# Shaping a minibinder for a clostridial 4Fe-4S binding protein

The target is a 4Fe-4S binding protein from Clostridia, or possibly one domain of it.

Target sequence: MTCHFKILLNEKWCKDCGICAAYCPKTVLVINEMKKLIVAGEEKCIGCGLCEFRCPDMAITVEKREVK

Starting 94-residue minibinder: PSKDELKAIAVDTVRMEADTMRDTLKRNGNDVDSPKVQKAIDAMKKFPDDVENGKISVEDGIDELADIFDETDVDQMKHAARVLRKFGDMIKNS

Folding the sequences together gives this model.
């Protein structure tokens, strides 16, 4: 019975710049060794929206999700 | 983050993105030559100075930018307007 957040990444718009990963306080978003953005820890997301706002390509949406 | 930190992030972000917005829109296939897109970019460039000079609050400037972005008829800009409004609400509620 907790609320979780879903990170929706528009892969068409995303250019793997890494700005969102730098601003994520919970290390939900990371750039891997191949310089590709991945969602590595979605369950840790606190819904702060910093990644959404800082993305210069507007490729990220943070949605609040109902969970058991 | 604190209210002051969110405000600083807003100003820094808009300043940075004003220089890249046209290129971002162009590489995603959007019409970037319209007066409405130019108005939006001009507003992004003006926003940091207006805030720093005390002409407008961060919160009011964000709302104004979002309205201008919505007027562009560009889906990516309309998405940006929604993101702007969400961030503005976060500042107001912090």

The target's site runs from a helix bearing Leu50, Glu52, Phe53 and Arg54, through a loop with Pro56, Asp57 and Met58, into a strand, with Trp13 and Lys15 alongside. Binder helices 1 and 4 lie against it.

All structures and outcomes here are model predictions, and experiments might disagree. Each variant mutates the binder and is compared with the working design, the best so far, which changes only when a variant improves on it.

## Helix 1 beside the target's helix

Is Ile9Arg with Met16Arg expected to increase affinity? Prediction: no, a decrease is expected. In helix 1, Ile9 rests against the target's Leu50, Phe53 and Arg54, while Met16 grazes Arg54. The new positive charges might repel that arginine, but the variant has no reliable pose to inspect.

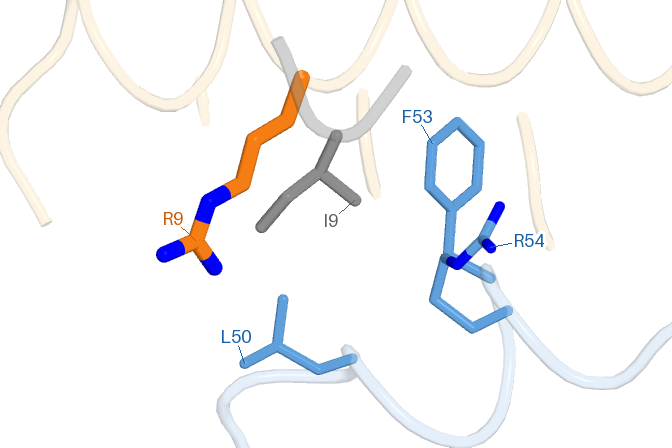
Ile9Arg near Leu50, Phe53 and Arg54, with the old side chain gray, the new one orange and target residues blue. Here and below, any dashes link polar atoms that lie close in one sampled model; the text follows the consensus of the predictions, so the two can differ.

Does Ile9Glu with His79Asn improve binding? Prediction: no, it is roughly neutral. Glu9 leaves the target's Leu50 and forms a salt bridge with Arg54, while the binder's Asp12 loses its own, suggesting an even trade. In helix 4, Asn79 keeps histidine's hydrogen bond to the target's Met58 backbone but packs less extensively.

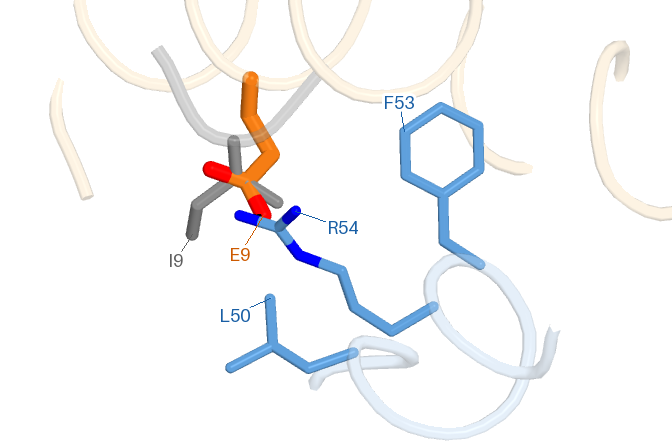
Ile9Glu with the target's Leu50, Phe53 and Arg54.

Which way does binding move with Ile9Arg and Thr24Asn? Prediction: neither way. Arg9 retains only the target's Leu50, and Asn24 shifts from Asp57 to hydrogen-bond with the Pro56 backbone. Since arginine is tolerated here, Met16Arg becomes the likelier cause of the earlier decline.

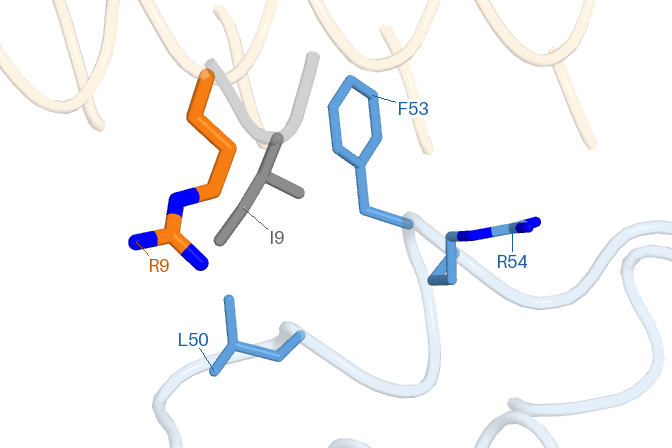
Ile9Arg with the target's Leu50, Phe53 and Arg54.

## The flanks of the site

Should Asp12Phe with Gln76Leu raise affinity? Prediction: no, it should fall. Asp12 pairs with the target's Arg54, and Gln76, in helix 4, lies against Trp13 and hydrogen-bonds to the Asp57 backbone. Neither replacement can make those polar interactions, though the pose is too uncertain to apportion blame.

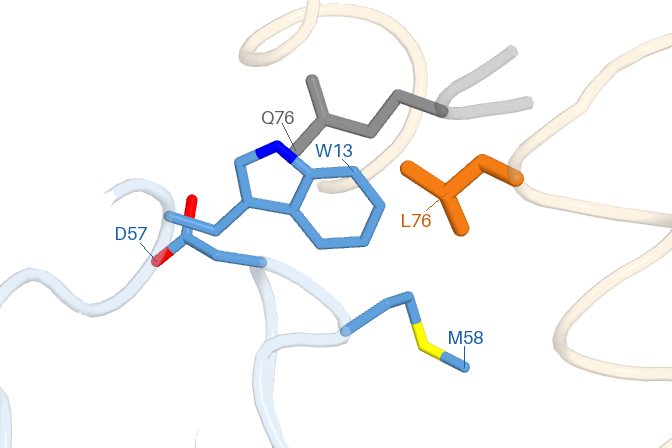
Gln76Leu with the target's Trp13, Asp57 and Met58.

Does Pro1Leu with Ala10Gly help binding? Prediction: no, it stays about level. Leucine at the binder's tip reaches the target's Leu50 better than proline, while glycine gives up most of alanine's contact with Phe53. The two may cancel.

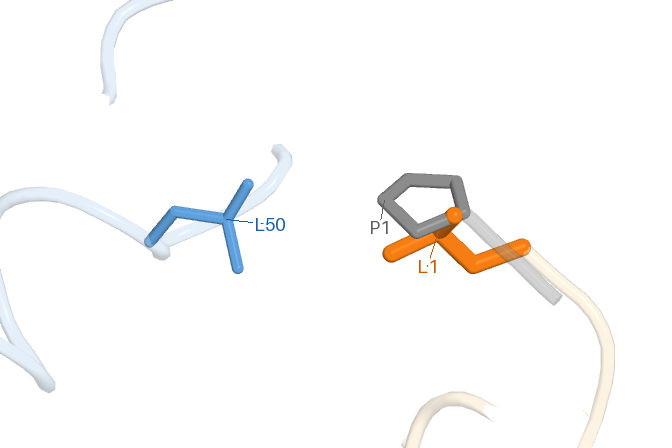
Pro1Leu with the target's Leu50.

In which direction do Met21Ile and Gln76Met shift binding? Prediction: there is no clear shift. Ile21, in helix 1, preserves the nonpolar contact with the target's Met58. Met76 stays against Trp13 without the bond to Asp57, so that bond looks dispensable.

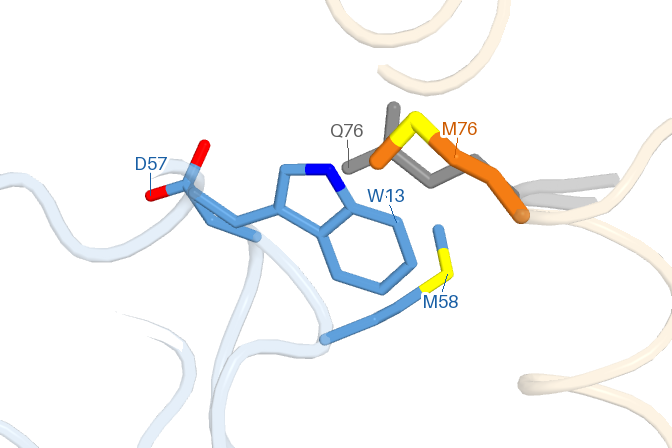
Gln76Met with the target's Trp13, Asp57 and Met58.

Is Ile9Met with Gln76Val expected to strengthen binding? Prediction: no, weakening is expected. The mutations alter the contacts with the target's Phe53 and Trp13, and no dependable pose emerges. Position 76 may prefer long, flexible glutamine or methionine to branched leucine or valine, but it never changes alone.

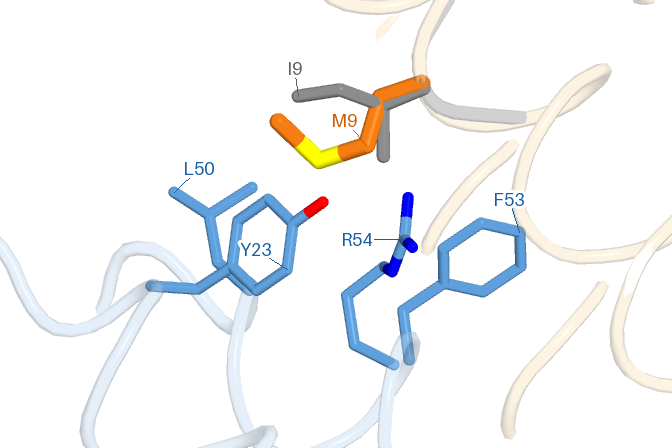
Ile9Met, laid onto the earlier design's pose, with the target's Tyr23, Leu50, Phe53 and Arg54.

Does Glu17Lys with Lys86Leu improve binding? Prediction: no, it is essentially unchanged. Lys17, in helix 1, bonds to the target's Cys55 backbone, which glutamate only skims. Leu86, in helix 4, forfeits lysine's salt bridge to Glu52 and bond to the Val62 backbone. The binder's Arg82 now pairs with Glu52, perhaps compensating.

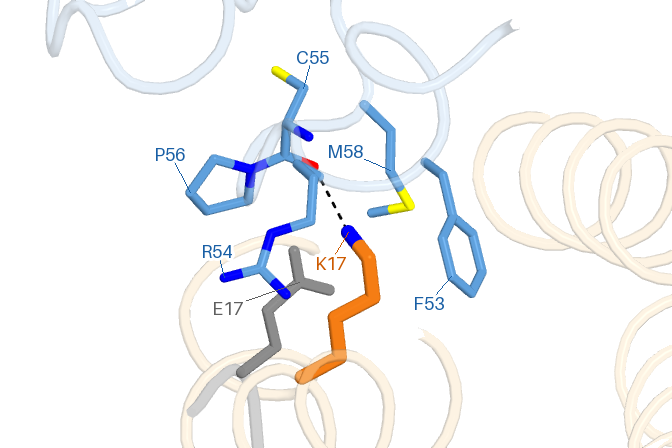
Glu17Lys with the target's Phe53, Arg54, Cys55, Pro56 and Met58.

Which way do Gln38Lys and Leu84Met move binding? Prediction: neither up nor down. Position 38, in helix 2, makes no lasting target contact with either residue. Met84 loosens leucine's contact with the target's Phe53, apparently at little cost.

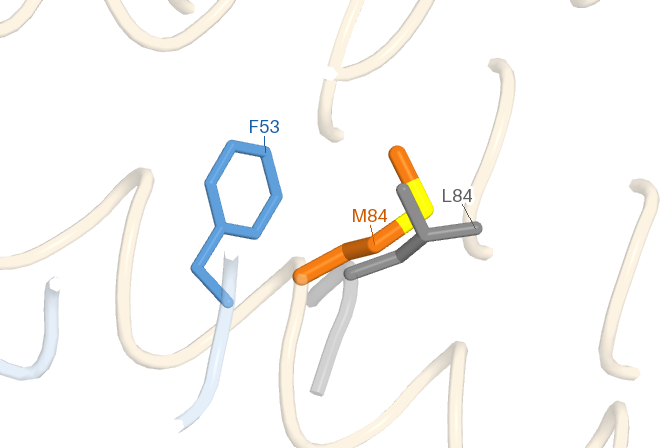
Leu84Met with the target's Phe53.

## Along the target's loop and strand

Is Thr20Ser with His79Lys expected to increase affinity? Prediction: yes, an increase is expected. Neither residue at position 20 steadily engages the target. Lys79 keeps histidine's contacts with the target's Trp13 and Met58 and adds hydrogen bonds to the Ile60 backbone and Thr61. Its longer reach plausibly explains the gain, although it is not tested alone. Both mutations enter the working design.

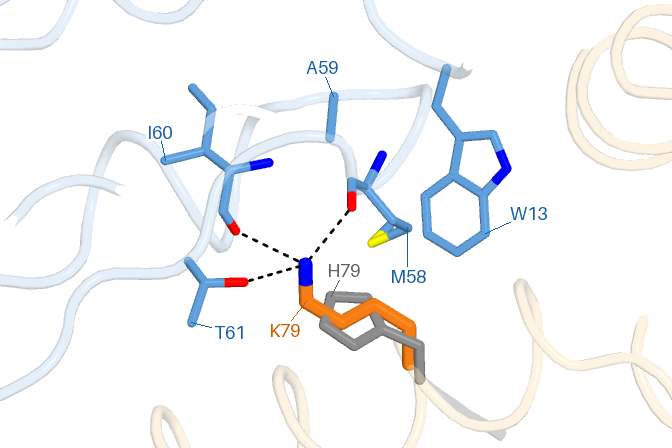
His79Lys with the target's Trp13, Met58, Ala59, Ile60 and Thr61.

Does Glu17Gln with Ile62Leu improve binding? Prediction: yes. Glu17 now rests against the target's Pro56, whereas glutamine, whose amide can donate hydrogen bonds, engages the Arg54 backbone. Leu62, in binder helix 3, newly brushes Phe53. Either could contribute, and both are kept.

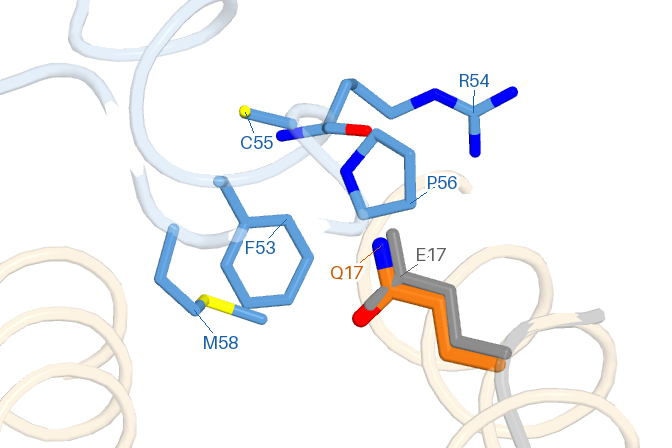
Glu17Gln with the target's Phe53, Arg54, Cys55, Pro56 and Met58.

Where does binding go with Asp12Glu and Ile68Ala? Prediction: it holds steady. The longer acid still pairs with the target's Arg54, and position 68, in helix 3, has no persistent target contact before or after.

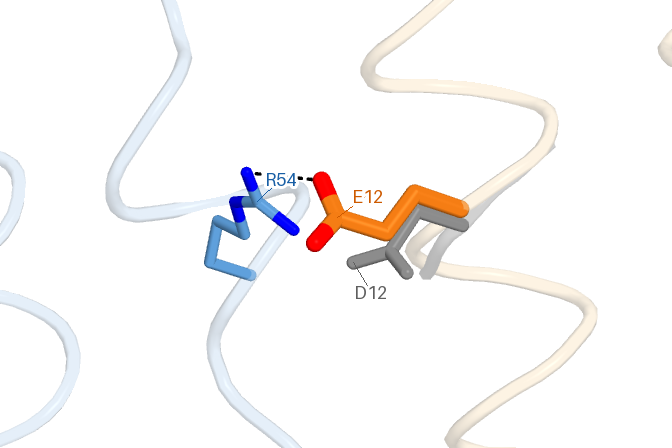
Asp12Glu with the target's Arg54.

Should Thr24Ser with Phe69Asn raise affinity? Prediction: yes, a large rise is expected. Ser24 keeps threonine's contact with the target's Asp57 and adds a hydrogen bond, perhaps because the smaller side chain orients its hydroxyl more freely. The binder's Met16 settles against Pro56, and Gln17 trades its backbone bond for contact with Met58. Position 69, in helix 3, stays off the target but could act through the binder's fold. The contacts only partly explain so large a gain. Both mutations carry forward.

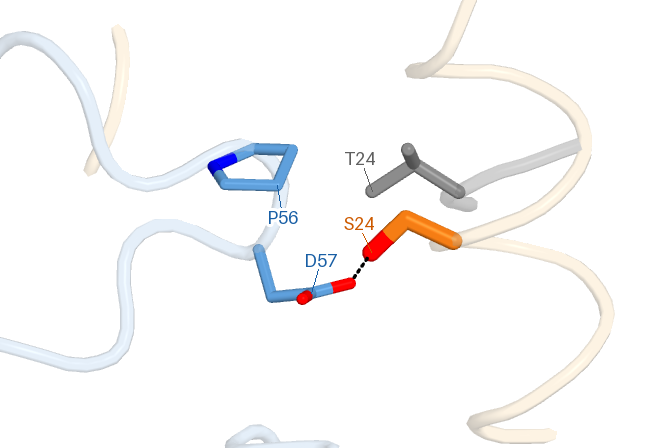
Thr24Ser with the target's Pro56 and Asp57.

Does Asp12Glu with Arg27Glu improve binding? Prediction: no, it makes binding worse. Glu12 again keeps its salt bridge, so suspicion falls on position 27 in helix 1. Arginine there pairs with the target's Asp57 despite the nearby positive Lys15. Glutamate replaces that attraction with like charges side by side.

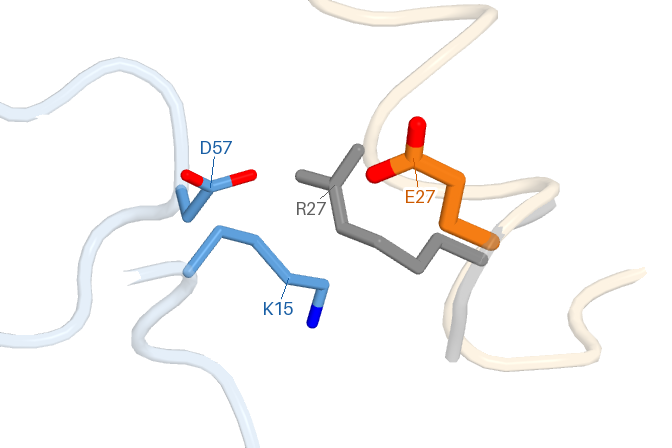
Arg27Glu with the target's Lys15 and Asp57.

Which way does binding move with Ser20Ala and Lys79Glu? Prediction: sharply downward. Ala20, like serine, only grazes the target's Pro56. Glu79 still contacts Trp13, Met58 and Thr61 but loses the backbone bonds to Met58 and Ile60. The likely reason is that a carboxylate cannot donate hydrogen bonds to backbone carbonyls, and its charge may also clash with the target's Glu52.

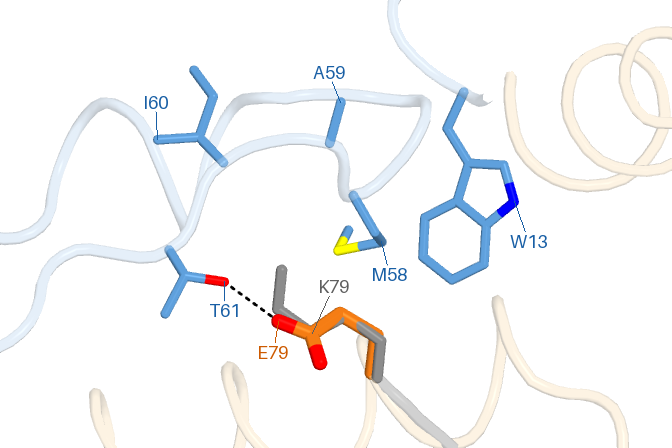
Lys79Glu with the target's Trp13, Met58, Ala59, Ile60 and Thr61.

## Helix 4 beside the target's Glu52

Is Asp75Leu with Val83Asn expected to increase affinity? Prediction: yes, an increase is expected. Position 75 skims the target's Trp13 with either residue. Asn83 gives up valine's contacts with Phe53 and Met58 and hydrogen-bonds to the Glu52 backbone. Meanwhile the binder's Lys79 exchanges its bonds to Met58 and Thr61 for a salt bridge with Glu52. This rearranged network may underlie the gain, and both mutations join the working design.

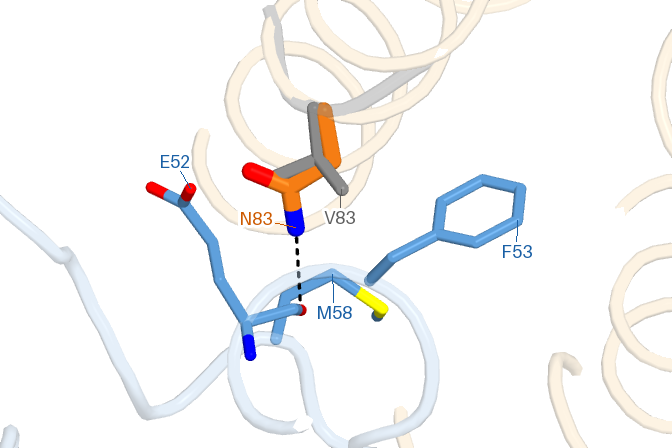
Val83Asn with the target's Glu52, Phe53 and Met58.

Does Thr13Met with Lys86Leu improve binding? Prediction: no, binding deteriorates. Met13 keeps the target's Phe53 but loses threonine's packing and hydrogen bond with Arg54, and the binder's Ile9 and Ala10 lose their nonpolar contacts. Leu86 abandons the target's Glu52 and Val62 for Phe53. Its earlier tolerance points toward Thr13Met, although this time Arg82 gains no compensating salt bridge.

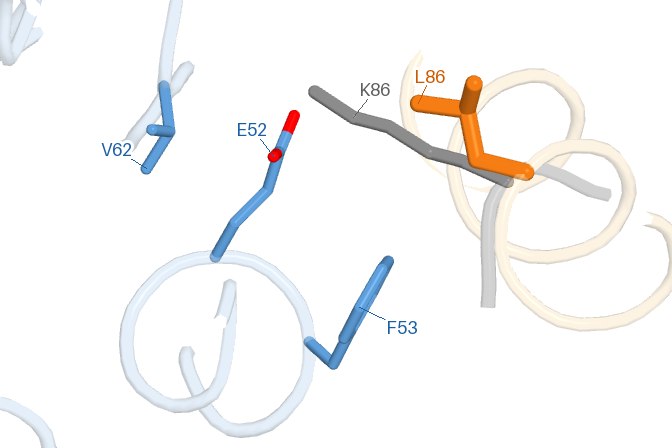
Lys86Leu with the target's Glu52, Phe53 and Val62.

## The whole interface

The best design overall combines Glu17Gln, Thr20Ser, Thr24Ser, Ile62Leu, Phe69Asn, Asp75Leu, His79Lys and Val83Asn. It is predicted to bind far better than the start, with a confidently modelled interface.

Final sequence: PSKDELKAIAVDTVRMQADSMRDSLKRNGNDVDSPKVQKAIDAMKKFPDDVENGKISVEDGLDELADINDETDVLQMKKAARNLRKFGDMIKNS

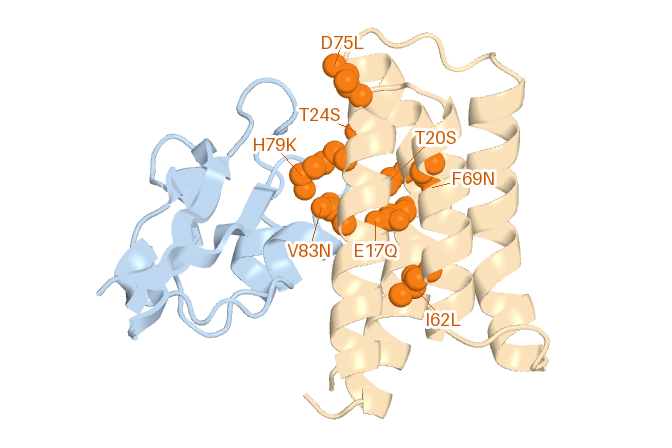
The final complex, with the target pale blue, the binder pale orange and side chains that differ from the start as orange spheres.

The predictions favor nonpolar cover for the target's Phe53, supplied by binder positions 9, 10, 84 and 87, and for Pro56 and Met58, supplied by 16, 21 and 80. Around that core they favor matched polar groups: an acid at 12 and threonine at 13 for the target's Arg54, serine at 24 and arginine at 27 for Asp57, and lysines at 79 and 86 with asparagine at 83 for Glu52 and the neighboring strand. Glutamine is favored at 17, and glutamine or methionine at 76 against the target's Trp13.

Above all, the predictions argue against acids at binder positions 27 and 79. More tentatively, since the mutations come in pairs, they disfavor arginine at 16, bulky nonpolar residues at 12 and 13, and branched ones at 76.